Nanobody variants against the copper resistance protein CopC

The target was CopC, a bacterial copper resistance protein, from Hyphomicrobiales; the sequence used may represent a single domain. The site comprised target N54 and L55 in a helical segment, strand residues including R57, S59, D99 to S101 and K109, and a loop running from G70 to G78.

Target sequence: MQRLLLIALAALTFTTAEATAHAHLKVSSPAAEATVPVAPTEVTITFTEALEGNLSRISIKDGAGTPVDGGDTHVVAGGDNKTLAVSVKGLAAGTYRVDWSAASVDTHKTTGSFQFTIKP

Starting nanobody (VHH) sequence: QVQLVETGGGLVQAGGSLRLSCAASGNISSFRSMGWYRQAPGKQRELVAAIYSNGRTNYADSVQGRFTISRDNAKNAVYLQMNSLTPEDTAVYFCNAVGEPPTVSDIPELYWGQGTQVTVSS

In silico complex, binder last:
């Protein structure tokens, strides 16, 4: 559409960094706060910076606080190294809490959380 | 204290095979992953293969289809079968393990072996 919209989007991405933090959540699947009709088989989070996968983690718990992820957090291969994934299996309807930590390749660490809901 | 000991490196002709072994002094079922990295002279250490506690495996594109990672929880060991070797595979190979702290915000513990040399002659 107009060049001003592109400049505004670029400026937004530059204003989200904390002082020493370099990797920020850009997008996730399921999206943060989404309600989805089908249980996913993995959860992914794409960050603004390339990651050290072994120093990064996604942890997922159900409404009772029970861990439900496969414990296999990894950087998605064949890309720009900005996407973490973790497997999930057999998730029932309900709300799930995702906690994450991301270590950028320049060794800065950021953390955050979001939720998603699986419809009955 | 976790110790990782690699064996199985050596000199091999191009097209040949080697099997690397890594024995751990702790219960490997408690790690998020174990795997192999390699470092050629003048290059950065790079992932070769990883195996996770749930059985998932991950391979570098350059070794996909030629190398196979496996583990034996009873022996606290991880193996790398390397087939169809080329001189480009020449490197020091390091065993690696990733510990999983109970809190997501805590830094995972990384464990490394001393490395084993693999040399592939043309």
């Amino acid at each position: 559409m107009q060049r001003l919209l592109l400049i505004a989007l670029a400026a937004l991405t530059f204003t989200t960094a904390e002082a020493t933090a370099h990797a920020h959540l850009k997008v996730s699947s399921p999206a943060a706060e989404a309600t989805v009709p089908v249980a996913p088989t993995e959860v992914t989070i794409t960050f603004t910076e390339a990651l050290e996968g072994n120093l990064s983690r996604i942890s997922i718990k159900d409404g009772a606080g029970t861990p439900v992820d496969g414990g296999d957090t990894h950087v998605v291969a064949g890309g720009d190294n900005k996407t973490l994934a973790v497997s999930v299996k057999g998730l029932a309807a309900g709300t799930y809490r995702v906690d994450w930590s991301a270590a950028s390749v320049d060794t800065h660490k950021t953390t955050g959380s979001f939720q998603f809901t699986i419809k009955p | 204290q976790v110790q990782l000991v690699e064996t199985g490196g050596g000199l091999v002709q191009a097209g040949g095979s080697l099997r690397l072994s890594c024995a751990a002094s702790g219960n490997i079922s408690s790690f998020r992953s174990m795997g192999w990295y390699r470092q050629a002279p003048g290059k950065q250490r790079e992932l070769v293969a990883a195996i996770y506690s749930n059985g998932r495996t991950n391979y570098a594109d350059s070794v996909q289809g030629r190398f196979t990672i496996s583990r034996d929880n009873a022996k606290n060991a991880v193996y790398l079968q390397m087939n169809s070797l080329t001189p480009e595979d020449t490197a020091v190979y390091f065993c690696n393990a990733v510990g999983e702290p109970p809190t997501v915000s805590d830094i995972p513990e990384l464990y490394w072996g001393q490395g084993t040399q693999v040399t592939v002659s043309s």

Numbering was sequential along each chain, without an antibody scheme. All structures and binding effects were model predictions, and experiments might show otherwise. Each variant was compared with the template, the best design up to that point. Replacements always refer to the binder.

I107F replaced a CDR3 isoleucine that grazed target L55 and K109. Predicted binding was essentially unchanged. The phenylalanine rested more fully against both residues, but the added contact brought no evident benefit, and it was not kept.

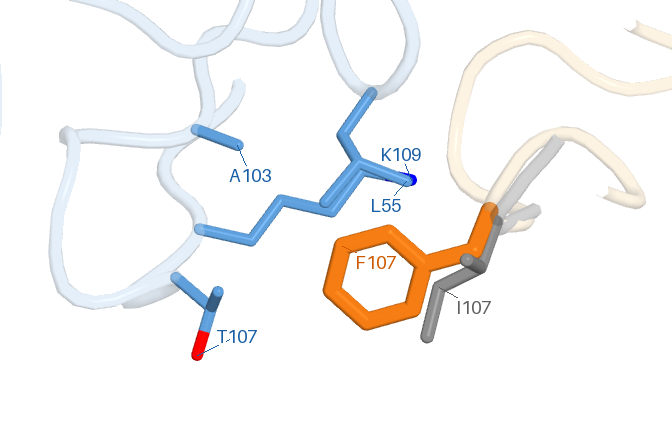
I107F near target L55 and K109, with the old side chain in gray, the new one in orange and target residues in blue. The close-ups each come from a single predicted structure, whose polar contacts are dashed; the text follows the consensus of the predictions, so the two can differ.

R32Y replaced a CDR1 arginine that hydrogen-bonded to the backbone of target G53 and S56. The predicted effect was neutral, and the template stayed. The tyrosine lay against target R57 and G71 to T73, hydrogen-bonding to D72 and T73. Meanwhile binder E100 lost its salt bridge to target R57, and binder V98 left target N54, so gains and losses may have cancelled.

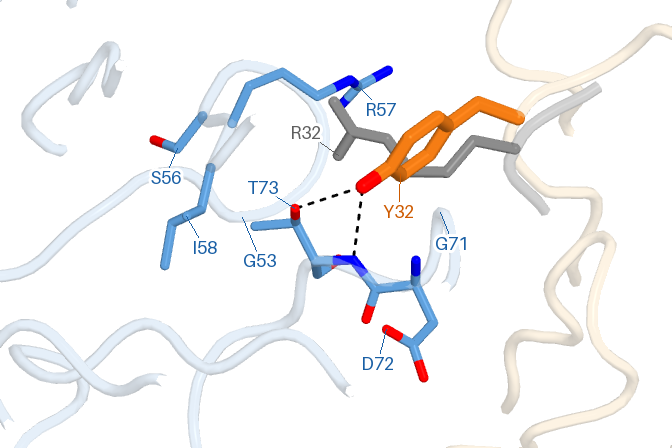
R32Y with target G53, S56, R57 and G71 to T73.

N54D changed the binder's CDR2 asparagine, which hydrogen-bonded to target D72, S87 and the G70 backbone. The result was a large predicted loss. The model could not place this variant reliably. Aspartate lacks the amide's hydrogen-bond donor and would put a negative charge beside target D72, a likely explanation.

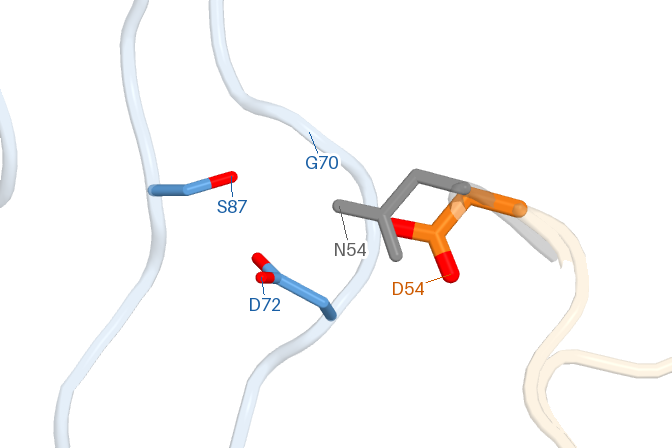
N54D with target G70, D72 and S87.

V104G/L110T altered two CDR3 residues. The valine sat against target R57, D99 and W100, with a backbone hydrogen bond to S101, and the leucine touched target L55. The variant was predicted to bind far more weakly, and its position on the target was uncertain. Both replacements removed nonpolar surface, but their effects could not be separated here.

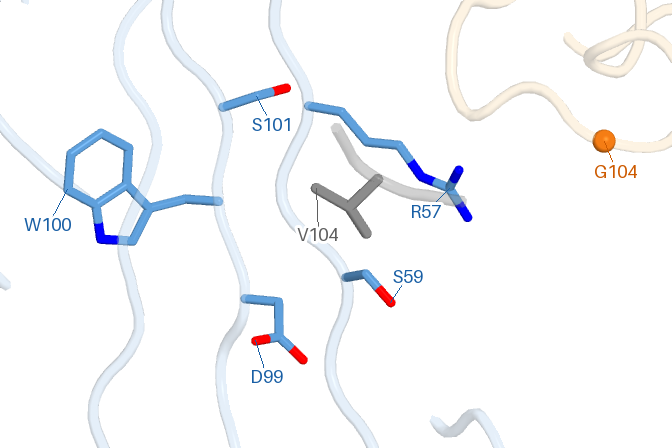
V104G, laid onto the earlier design's pose, with target R57, S59 and D99 to S101.

L110T alone replaced the leucine that touched target L55. The modelled interface deteriorated sharply. Threonine only brushed target N54 and L55, probably being too short and polar to cover the target leucine. Since this replacement sufficed for a large loss, the cost of V104G remained unknown.

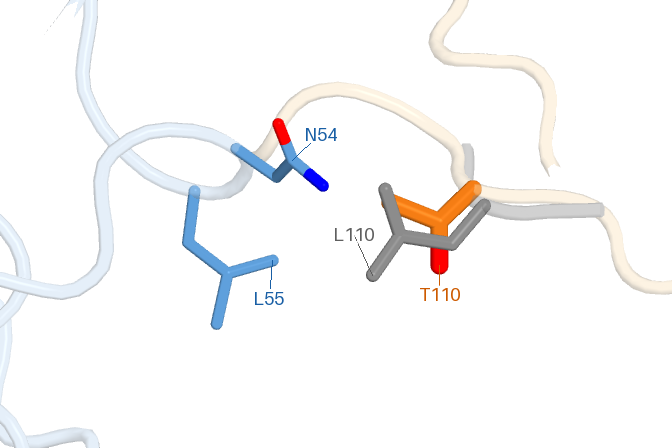
L110T with target N54 and L55.

S53R/E100A replaced a CDR2 serine that skimmed target G71 and the CDR3 glutamate that formed a salt bridge with target R57. The predicted effect was negative. The new arginine found no stable partner, and the alanine hardly reached target R57. Losing the charge pair was a plausible cause, though neither replacement was isolated.

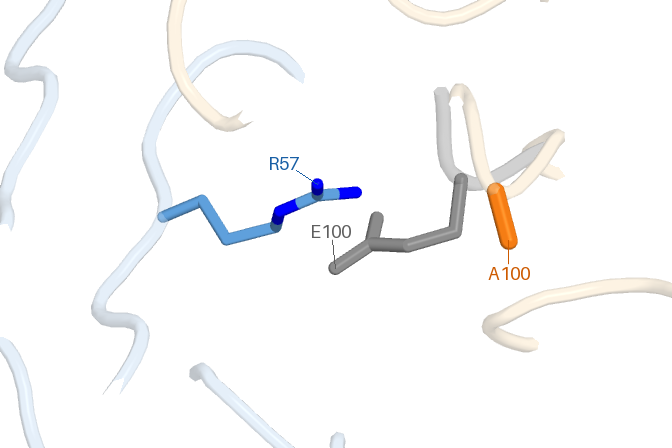
E100A with target R57.

R56F replaced a CDR2 arginine that lay against target D72 and H74 and hydrogen-bonded to the histidine. This gave a predicted gain and became the template. Phenylalanine kept contact with both residues without the hydrogen bond. A flat, rigid ring may have suited the histidine surface better than a long, flexible charged chain.

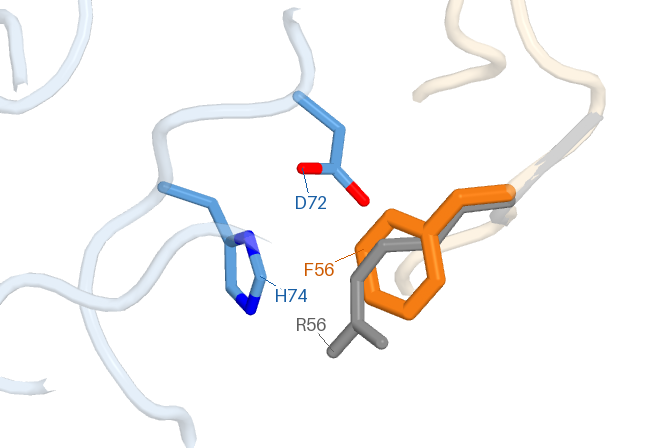
R56F with target D72 and H74.

V98F replaced a CDR3 valine in contact with target N54. The predicted effect was strongly negative, and no dependable binding arrangement emerged. The space beside the target's helical segment was probably too tight for an aromatic ring.

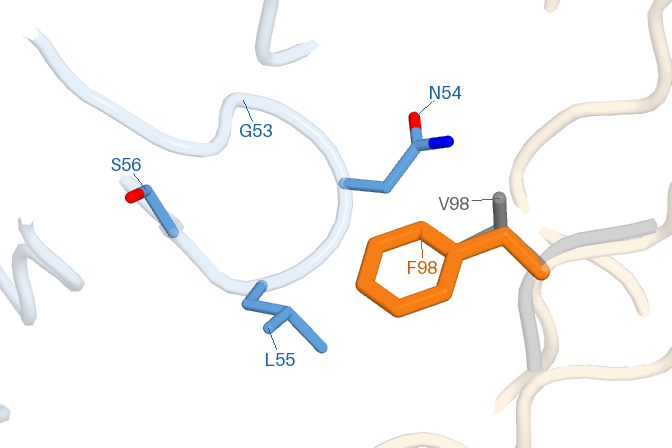
V98F, laid onto the earlier design's pose, with target G53 to S56.

P108Y replaced the CDR3 proline resting against target L55. Predicted binding became much weaker, with no trustworthy placement of the nanobody. Proline is compact and restricts the backbone, so tyrosine may have crowded the contact or loosened the loop.

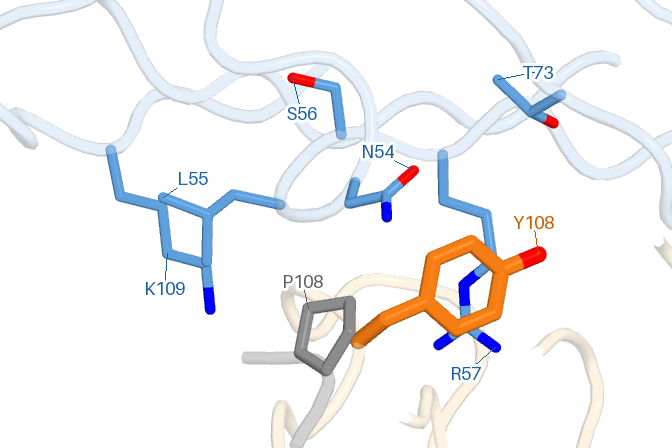
P108Y with target N54 to R57 and K109.

Y59K/N96K replaced a CDR2 tyrosine at the fringe of target A77 and a CDR3 asparagine just within reach of target N54. A large predicted loss followed. Binder K59 made no lasting contact, while binder K96 pressed against target N54. Enclosing a charge there without an acidic partner could have been costly, but either lysine might have been responsible.

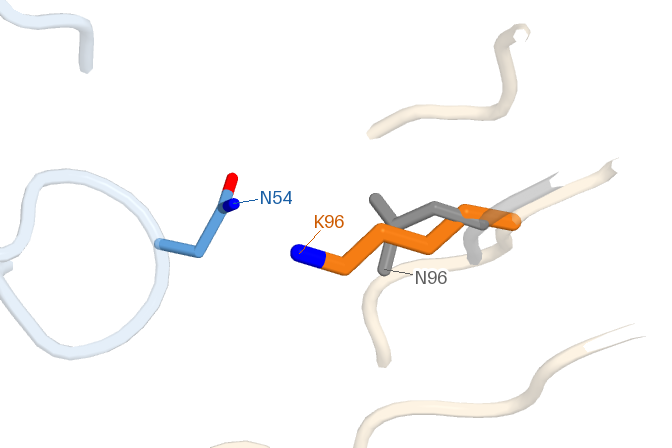
N96K with target N54.

R32Y/S53R combined two replacements seen earlier. Binder R32 hydrogen-bonded to the backbone of target G53 and S56 and sat near the like-charged target R57; binder S53 had no steady contact. The modelled interface improved, and this became the template. The tyrosine lay against target R57, G71 and D72, hydrogen-bonding to the D72 backbone and to T73 through both backbone and side chain. Binder R53 had no stable partner, and the contacts of binder V98 and E100 were lost. Relief of charge repulsion may have helped, but R32Y alone had been neutral before F56 was present, so neither replacement could take the credit.

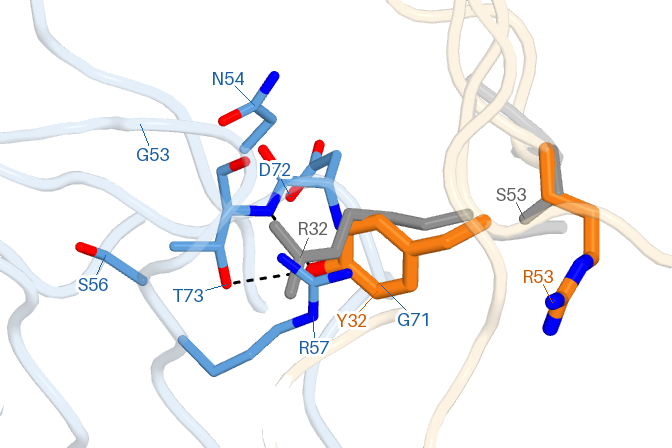
R32Y/S53R with target G53, N54, S56, R57 and G71 to T73.

F56Y/P108E replaced the phenylalanine against target D72 and H74 and the proline against target L55. The variant was predicted to bind much more weakly. This came despite a hydrogen bond from the tyrosine to target H74, a salt bridge from the new glutamate to target K109, and the return of binder E100's salt bridge. Binder S105 lost its backbone hydrogen bond to target K109, which might reflect a loop disturbed by proline removal, though the tyrosine could also have contributed.

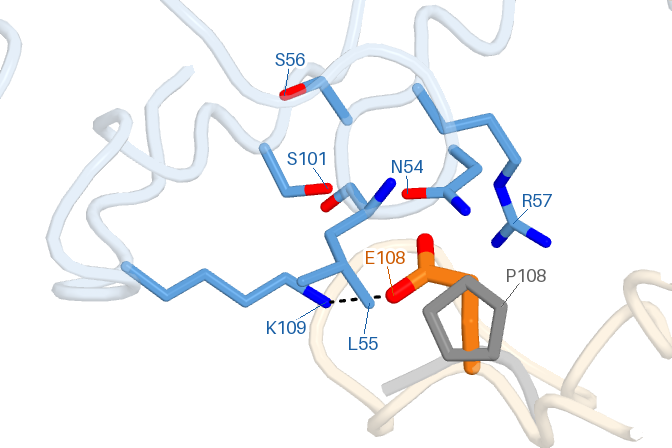
P108E with target N54 to R57, S101 and K109.

F56N/P108Q put amides at the same positions, again replacing the residues against target D72, H74 and L55. The modelled interface deteriorated. The asparagine hydrogen-bonded to target D72 but gave up H74. The glutamine kept contact with target L55 and hydrogen-bonded to its backbone and to K109, while binder V104 left target S59 and gained a backbone bond to S101. The new polar contacts apparently did not compensate for removing the rings.

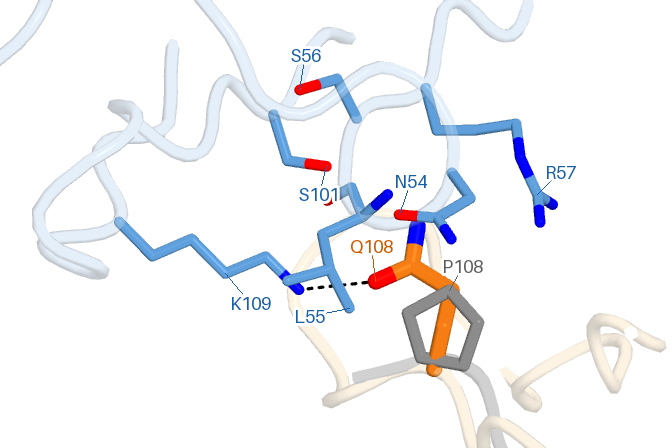
P108Q with target N54 to R57, S101 and K109.

Y32D replaced the tyrosine that lay against target R57, G71 and D72 and hydrogen-bonded to D72 and T73. The predicted loss was large, and the model did not settle on a reliable complex. Aspartate might have paired with target R57, but it was probably too short to span this surface and may have been repelled by target D72.

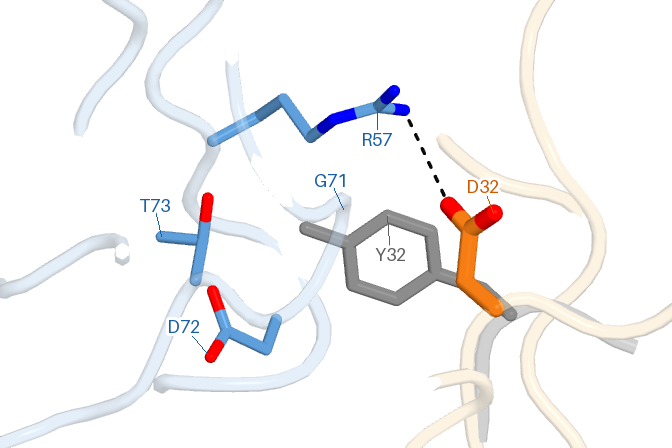
Y32D with target R57 and G71 to T73.

Y52R/L110Y replaced the CDR2 tyrosine against target D72 and H74 and the leucine against target N54 and L55. The predicted effect was strongly negative. The nanobody shifted, with the arginine hydrogen-bonding to the backbone of target G71 and T73, and the new tyrosine reaching target L55, A103 and K109. Binder Y32 lost its contact with target G71 and its bonds to the loop backbone, so the new interactions seemed to come at the expense of established ones.

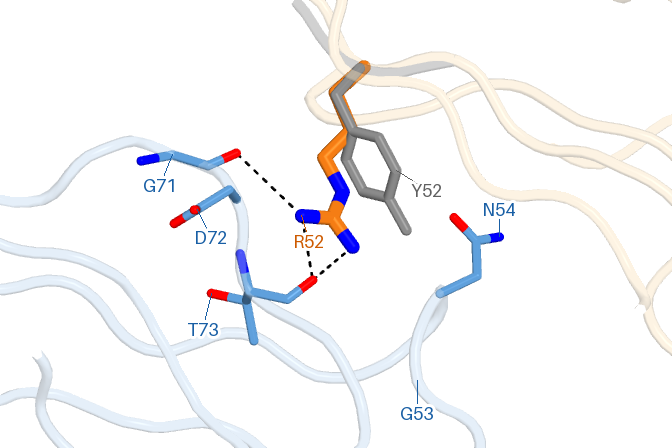
Y52R, with the old binder laid onto the new pose, near target G53, N54 and G71 to T73.

P101T/I107Y replaced a CDR3 proline in faint contact with target R57 and the isoleucine that grazed target L55 and K109. The variant was predicted to bind more tightly and became the template. The threonine remained marginal, while the tyrosine lay along target K109. Binder V98 regained target N54, and binder Y52 and V104 gained hydrogen bonds to the T73 backbone and S101, respectively. Aromatic rings pair well with lysine, but I107F had been neutral, so the hydroxyl or a loop adjustment from P101T may have mattered.

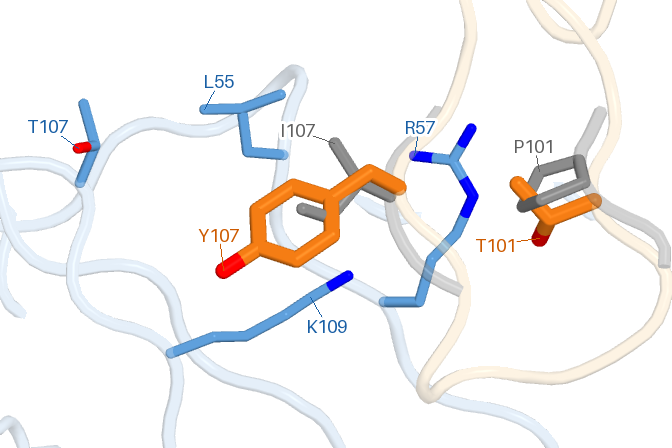
P101T/I107Y with target L55, R57, T107 and K109.

P108L replaced the proline against target L55 with another nonpolar residue. Predicted binding weakened greatly, and the binding arrangement became uncertain. Together with the other replacements here, this suggested that proline's shape and backbone constraint mattered beyond hydrophobicity.

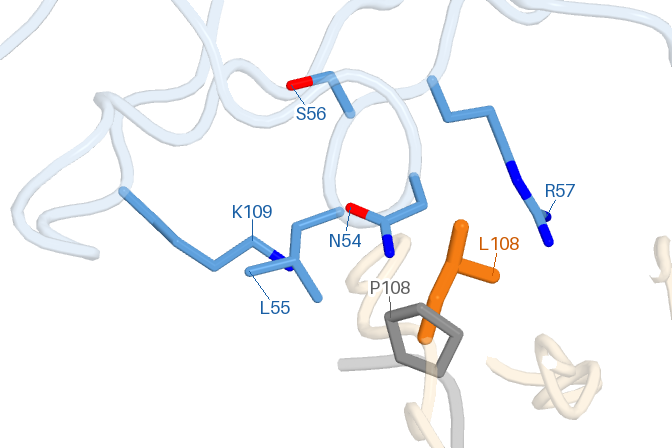
P108L with target N54 to R57 and K109.

Y52R alone replaced the tyrosine that touched target D72 and H74 and hydrogen-bonded to the T73 backbone. The modelled interface deteriorated markedly. Arginine kept a bond to T73 but lost the other contacts, and binder Y32 again lost interactions with target G71 and D72. The ring at position 52 probably helped seat the binder on this loop.

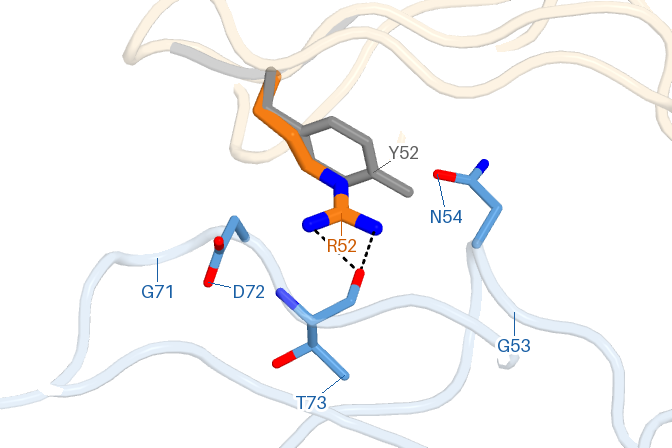
Y52R, with the old binder laid onto the new pose, near target G53, N54 and G71 to T73.

The best design overall carried R32Y/S53R/R56F/P101T/I107Y. It was predicted to bind far more tightly than the starting nanobody, with a confidently modelled interface.

Final sequence: QVQLVETGGGLVQAGGSLRLSCAASGNISSFYSMGWYRQAPGKQRELVAAIYRNGFTNYADSVQGRFTISRDNAKNAVYLQMNSLTPEDTAVYFCNAVGETPTVSDYPELYWGQGTQVTVSS

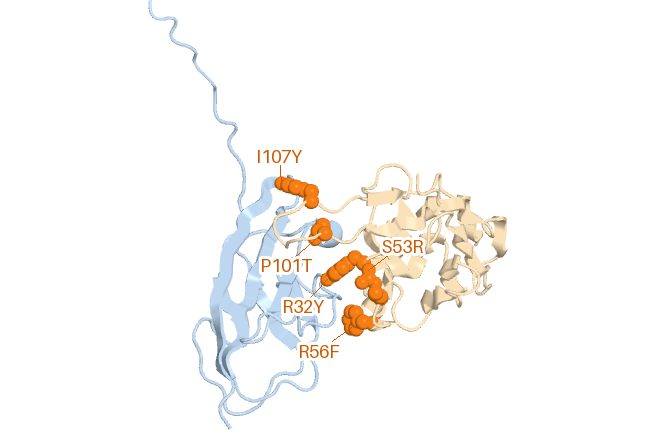
The final complex, with the target in pale blue, the binder in pale orange and side chains that differ from the start as orange spheres.

The predictions favored aromatic residues along the target's G70 to H74 loop: binder Y52 and F56 against D72 and H74, and Y32 between R57 and the loop backbone. They also favored a neutral amide at binder position 54, bonding to target G70 and D72. At target N54 and L55, the preferred binder residues were nonpolar and closely fitted: a small valine at 98, proline at 108 and leucine at 110, with framework Y37 hydrogen-bonding to target N54. On the strands, binder V104 covered target R57, S59, D99 and W100, and the CDR3 backbone bonded to R57, S101 and K109. Binder Y107 lay along K109, though its individual value, like that of V104, R53 and T101, was not established.

The predictions argued against aspartate near target D72, arginine in place of the CDR2 rings, a bulky ring at binder 98, a short polar residue at 110, and replacing P108. Extra hydrogen bonds or salt bridges did not reliably improve predicted binding, particularly when they came at the cost of a well-fitted ring.